Designing a minibinder against Pyrococcus furiosus FrxA

The binder covered a surface of the FrxA protein made of a hydrophobic strand, the extended segment beside it, and neighbouring helices and loops bearing both nonpolar and acidic side chains.

Target sequence: MGDDGVGIKIGRELKRQGYKVEELGTDIFSLMRVYNGENKVIIVDAVLGEIPGKVVYFKGEDIFKKLRAEIRSAHFMGAVEGLKLLLEVDERLKNAELHFVGVTIKEPKLGLELSEEVKRAIPRAMELILSIIREGE

Starting binder sequence: SDDDDGEIRIVIRRFDEDEEELLELVEFIEEIIKEFKKKGKEQEVKDFVRDYLRRNARRTYKEIKDEQKRKLREFARRLN

Backbone model:
Amino acid sequence: MGDDGVGIKIGRELKRQGYKVEELGTDIFSLMRVYNGENKVIIVDAVLGEIPGKVVYFKGEDIFKKLRAEIRSAHFMGAVEGLKLLLEVDERLKNAELHFVGVTIKEPKLGLELSEEVKRAIPRAMELILSIIREGE
Amino acid sequence: SDDDDGEIRIVIRRFDEDEEELLELVEFIEEIIKEFKKKGKEQEVKDFVRDYLRRNARRTYKEIKDEQKRKLREFARRLN
């Protein structure tokens, strides 16, 4: 698993620190099964981009309006459009604050290890996620 | 600070470079929803899509893609 595993690495570090994290695999529609009325939903993923190792953050409608400008390839559009469809058909999810935290990658399966620029993004992504968790406290 | 719904859900989506198939399915579903919106049956098709996706989300995306499209076409014909 190359740079395309950065989301899973972040999730496992969050679990190590004691947070509850669900790994959806590739199926964004599985969010319907794991969502249980929570106030905030934080979605963590790798996104294709021209500059790897950037941490990108979008809240609410900005996920759909602005995330496309940050990605290099139409290949990521399936997950974004899938989430948009979920909000259209599942009324429960409309009540949640949606937060998207992404780490940009360039070569999703190039190697067996994360690149150094993507590894360096993990602490920054973690810091952002923790700040979202604490928001409103 | 509200105990009834104060929990936070953190989900990790695994990147999938084959997302063209997911996008194709989503675009197909959205076109059907738009068609039924024009016919005043938007909520009926949305309810069907929600329930079908929820029921089938445990399978691999590729294994159920064509089955989902076939069932949505059949449902659309019954609403006409």

Residues 8 to 13 of the 80-residue binder formed a strand, hydrogen-bonded through its backbone to target K40, I42 and V44 on one side and E22 and L24 on the other. The following loop reached target H75 and F76, and the binder's second and third helices covered target F29, L85 and V89.

All structures and outcomes here were computed by a prediction model, not measured. Each mutant was made from, and compared with, the best design so far, called the parent.

Mutant 1. In this model, E7K, L23Y, V26W and R58D appeared to leave the binder worse at binding FrxA. Binder L23 and V26, on the second helix, had fitted against target M77, G78, E81 and L85, while binder E7 bonded only through its backbone and R58 was peripheral. Two aromatic rings may have crowded the helix contact, but the mutant could not be placed reliably enough to tell. The parent was kept.

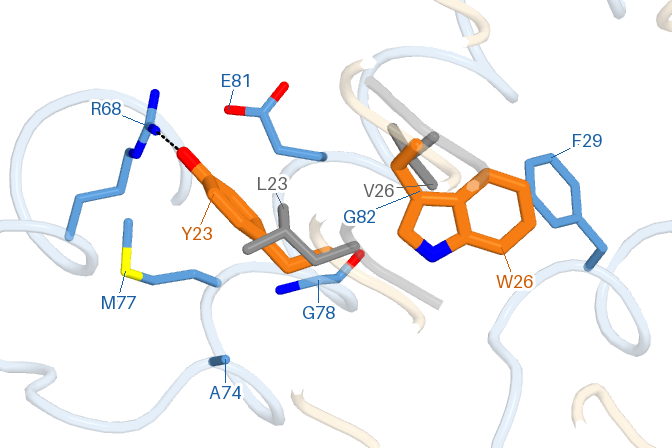
Binder V26W and L23Y near target M77, G78 and E81, with old side chains gray, new ones orange and target residues blue. In every panel, a dashed line is a polar contact in that particular model; only those that persist from model to model count as bonds in the text.

Mutant 2. Computationally, the binder carrying I8L, R13H, F15I and R58D bound more favorably than the parent. At the strand's end, binder H13 stayed against target T26 and I28, replacing arginine's salt bridge to target D45 with a hydrogen bond. Binder I15 kept target L48, gave up D4, A46 and P108, and gained F76 and a backbone hydrogen bond to D45. Binder positions 8 and 58 kept their partners. Smaller side chains may have eased the turn out of the strand, although no mutation was tested alone. This mutant became the parent.

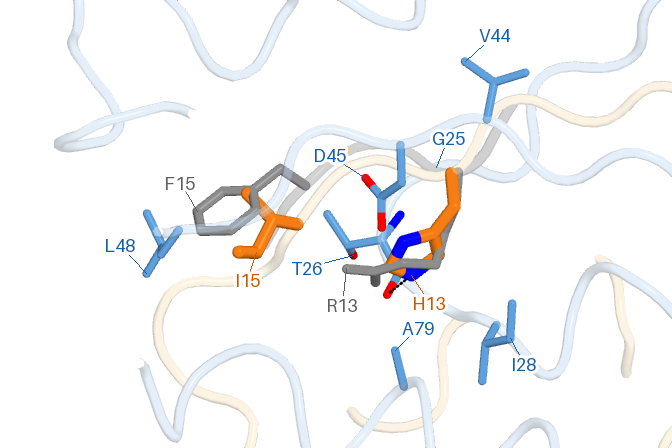
Binder R13H and F15I among target T26, I28, D45 and L48.

Mutant 3. With L8N, I12K, D16H and E17T, the binder was predicted to bind far less avidly. Binder I12 had filled a largely nonpolar site, and lysine there lost its packing against target G11, V21, E23 and V44. Binder N8 lost target I42, and the new loop residues only grazed the target. Putting polar groups in hydrophobic strand positions was a likely cost. The mutations were dropped.

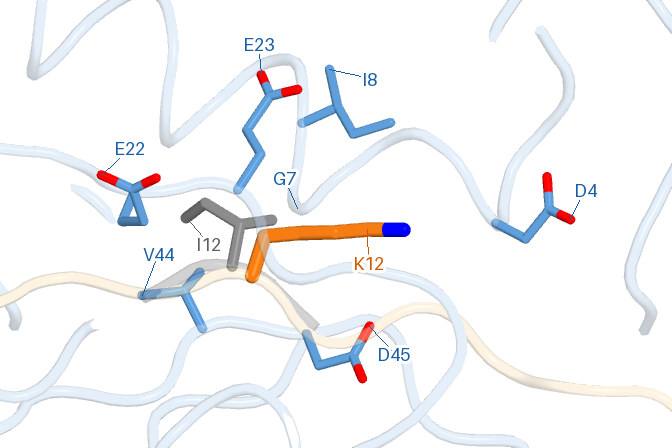
Binder I12K beside target G7, I8, E23 and V44.

Mutant 4. The modelled interaction of the E17P mutant kept about the strength of the parent's. This binder loop position exchanged contact with target P108 for a backbone hydrogen bond to target H75, apparently an even trade. The parent stayed.

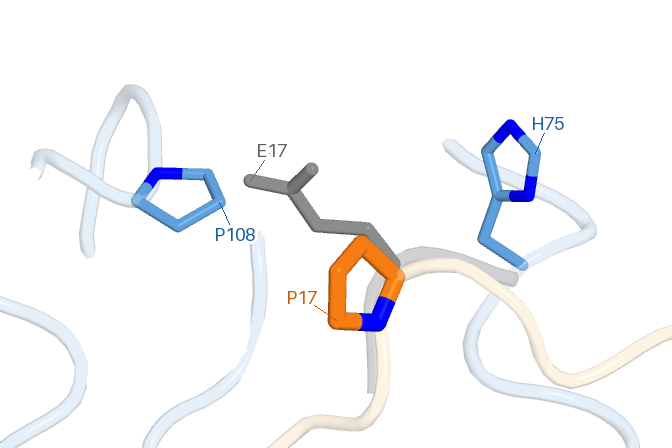
Binder E17P with target H75 and P108.

Mutant 5. The binder bearing V11F was predicted to stick slightly better than the parent. In mid-strand, valine had touched target L24, L31 and I43. Phenylalanine lost I43 but reached target E22, V34, Y35 and V41, with its backbone pairing intact. Neighbouring binder I10 traded target I42 and I133 for L14 and Y19, so rearrangement may have offset some of the added packing. V11F was carried forward.

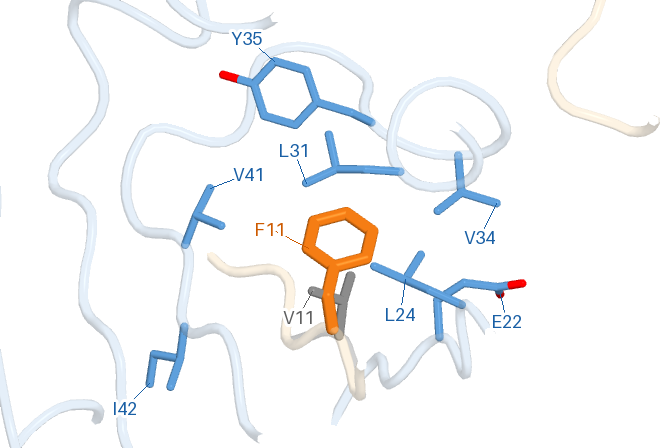
Binder V11F among target L24, L31, V34 and Y35.

Mutant 6. For L8H, L23T and R50F, predicted binding moved downward. Binder H8 lost target I42, as asparagine had, suggesting that this position suited an aliphatic side chain. Binder T23 replaced packing against target G78 and E81 with a hydrogen bond to the G78 backbone, while binder F50 added target M32. Their effects could not be separated, and none was kept.

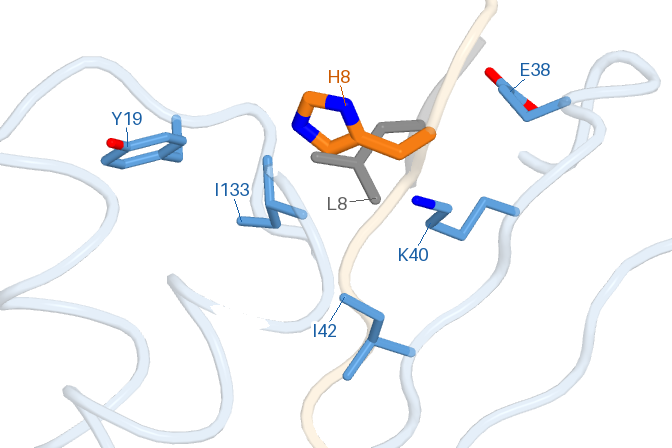
Binder L8H near target K40, I42 and I133.

Mutant 7. In this model, F11V, E17P and Y61R appeared to leave binding about the same. Binder V11 resumed its earlier contacts. Proline removed binder E17's contacts in this parent, including a salt bridge to target K109, and binder R61 lost a backbone hydrogen bond to target D27. New contacts from binder D4, including a salt bridge to target R92, may have compensated. The parent kept F11.

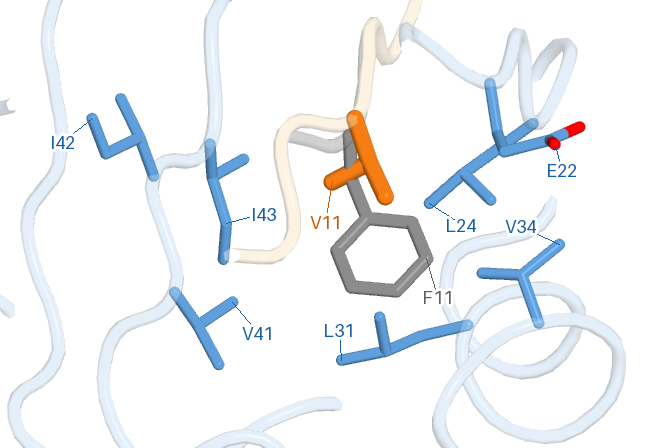
Binder F11V among target L24, L31, V34 and I43.

Mutant 8. Computationally, the binder carrying R9Y, E30K, K46A and L53W bound far less favorably than the parent. Binder R9 had formed a salt bridge from the strand to target E38. On the binder's helices, E30 had touched target L85, K46 target E88 and V89, and L53 target F29. No dependable bound arrangement emerged, so the cause remained unclear, though both strand and helix contacts were at stake. The parent stood.

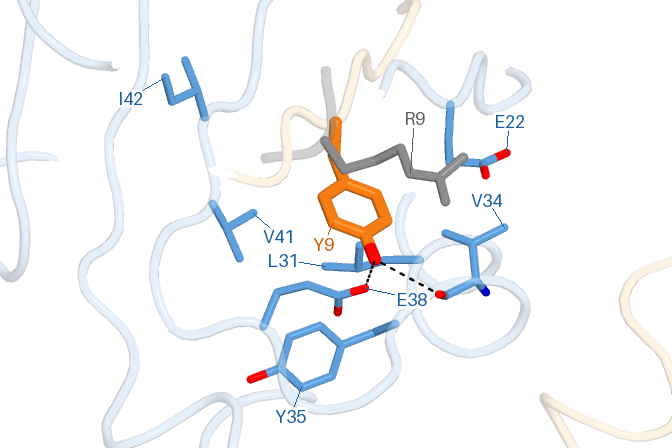
Binder R9Y near target E22, V34 and E38, with the old binder laid onto the new pose.

Mutant 9. With D5E, I12H, H13V and Y61R, the binder was expected to bind far less avidly. Binder H12 lost target G7, G11 and V21, and V13 lost the hydrogen bonds to target T26, V44 and D45. Binder E5 gave up a salt bridge to target K20 and approached the like-charged target E137, while binder R61 bonded to target T26. Loosening of the strand's end was a plausible cause. Nothing was carried forward.

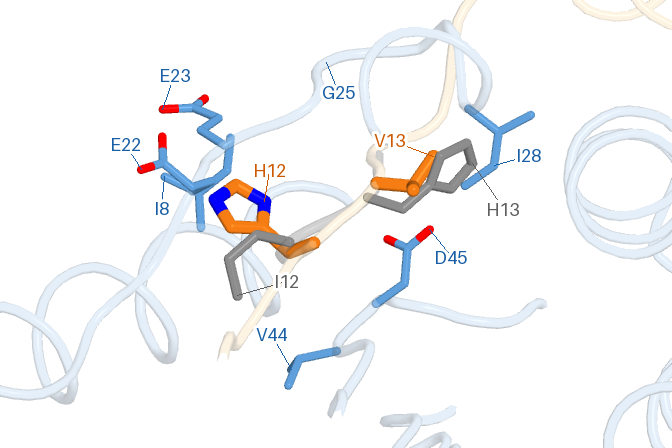
Binder I12H and H13V near target I8, E23, V44 and D45.

Mutant 10. E17P, now made in the F11 parent, roughly kept that parent's predicted binding strength. Proline retained the backbone hydrogen bond to target H75 but lost target P108 and the salt bridge to K109, which suggested that this charge pair contributed little. The parent was unchanged.

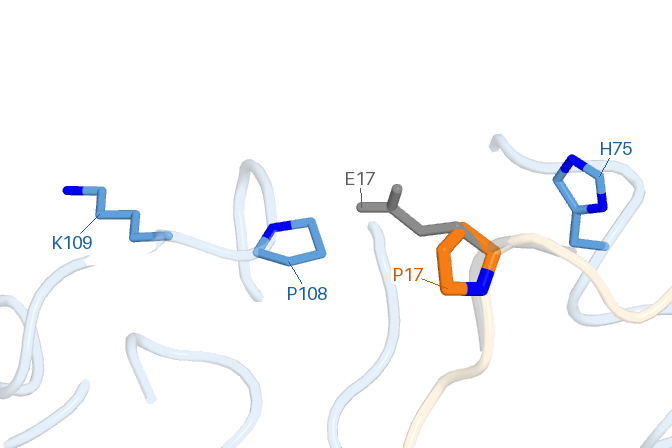
Binder E17P with target H75, P108 and K109.

Mutant 11. The binder bearing G6Y, F11Y, R14N and E17L stuck far worse than the parent in the model. Binder Y11 kept phenylalanine's contacts and added a hydrogen bond to target E38, and binder Y6 bonded through its backbone to target N39. Binder N14 and L17 lost salt bridges to target D4 and K109, respectively. Since the latter had seemed dispensable, losing R14 or burying a hydroxyl was more suspect, but the contacts did not settle it. The mutant was set aside.

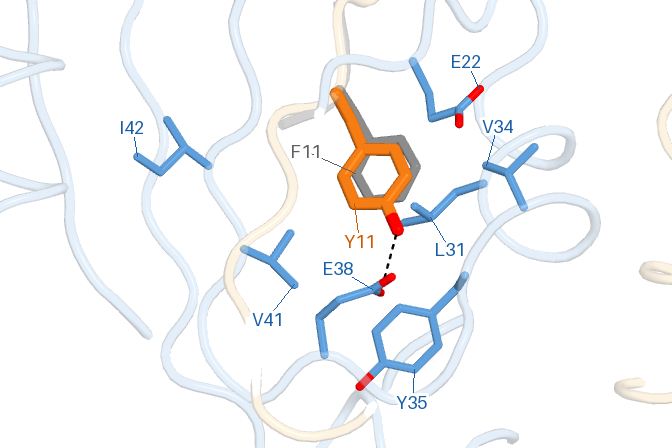
Binder F11Y among target L31, V34, Y35 and E38.

Mutant 12. For R9L, H13D, R14Q and L23Y, predicted binding moved sharply downward. Binder L9 and Q14 lost salt bridges to target E38 and D4, and binder D13 placed a negative charge beside target D45, histidine's former partner. Binder Y23 added target M77. A poorer charge match along the strand and loop probably contributed. The parent was retained.

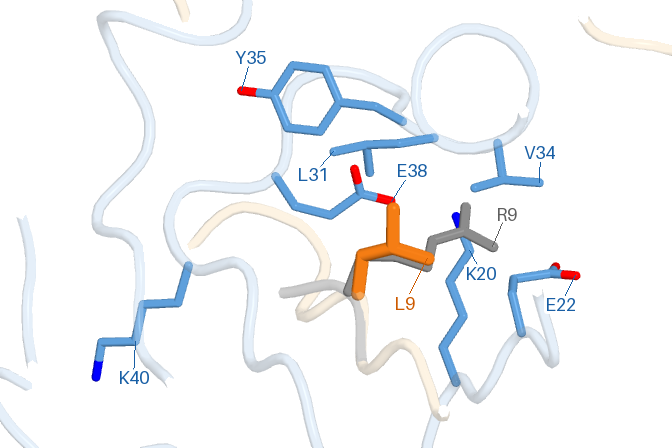
Binder R9L near target K20, E22, V34 and E38.

Mutant 13. In this model, F11V, F36Y and Q68F appeared to leave the binder far better at binding. Binder V11 again met target L24, L31 and I43, binder R9 regained its salt bridge to target E22, and binder I10 recovered target I133. Binder positions 36 and 68, in the second and fourth helices, had no lasting target contact before or after. Valine alone had been slightly inferior to phenylalanine, so one or both helix mutations probably mattered, perhaps by steadying the binder's fold; the contacts did not explain so large a gain. This mutant became the parent.

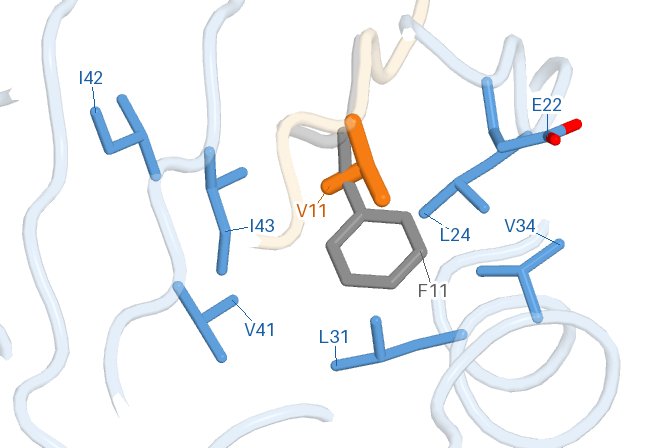
Binder F11V with target L24, L31, V41 and I43.

Mutant 14. Computationally, the binder carrying E42D bound comparably to the parent. Shortening this third-helix side chain withdrew its negative charge from target E88, so any repulsion there had probably been weak. E42D was not kept.

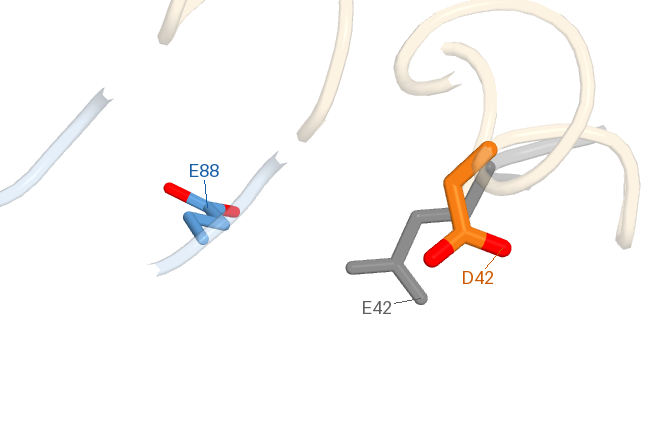
Binder E42D and target E88.

Mutant 15. With E7K, V11K and R59H, the binder was predicted to bind far less avidly. Its strand slipped by two residues: binder K7 took over R9's pairing with target K40 and I42, and binder K11 lay against target T26 and A79. The slip may have spared lysine burial among target L24, L31 and I43. Binder position 59 remained peripheral. The parent was kept.

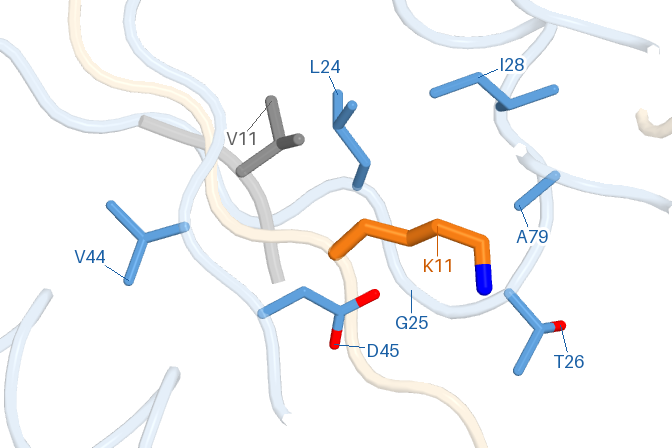
Binder V11K near target L24, T26, V44 and A79, with the old binder laid onto the new pose.

Mutant 13 was the best design overall, with a confidently modelled interface and far better predicted binding than the start. It carried I8L, R13H, F15I, F36Y, R58D and Q68F.

Final binder sequence: SDDDDGELRIVIHRIDEDEEELLELVEFIEEIIKEYKKKGKEQEVKDFVRDYLRRNADRTYKEIKDEFKRKLREFARRLN

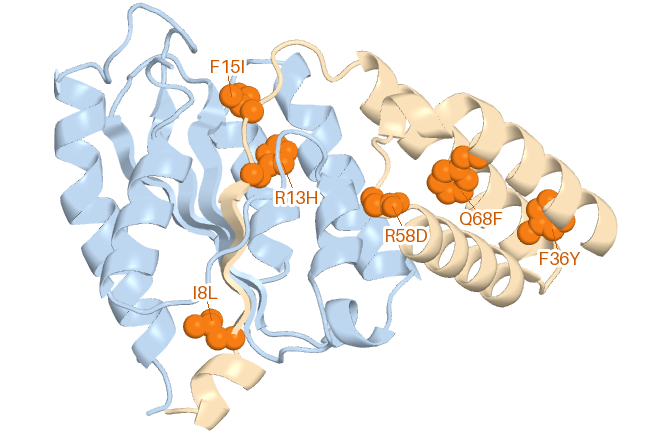
The final complex, with the target pale blue, the binder pale orange and side chains that differ from the start as orange spheres.

The predictions favored a binder strand paired along both edges, with aliphatic side chains at positions 8, 10 and 12 and valine or phenylalanine at 11. Around that core, they favored binder R9, H13 and R14 facing the target's acids (E22 and E38, D45, and D4, respectively), followed by I15 in the loop. Nonpolar helix residues, including binder L22, V26, V49 and L53, covered target F29, L85 and V89, and binder Y36 and F68 were favored as a pair away from the interface. Binder position 17 tolerated proline, and 42 aspartate. Mostly on the evidence of combined mutations, the predictions disfavored polar or charged side chains at binder positions 8, 11 and 12, an acid at 13, loss of the arginines at 9 and 14, and bulky rings at 23, 26 and 53.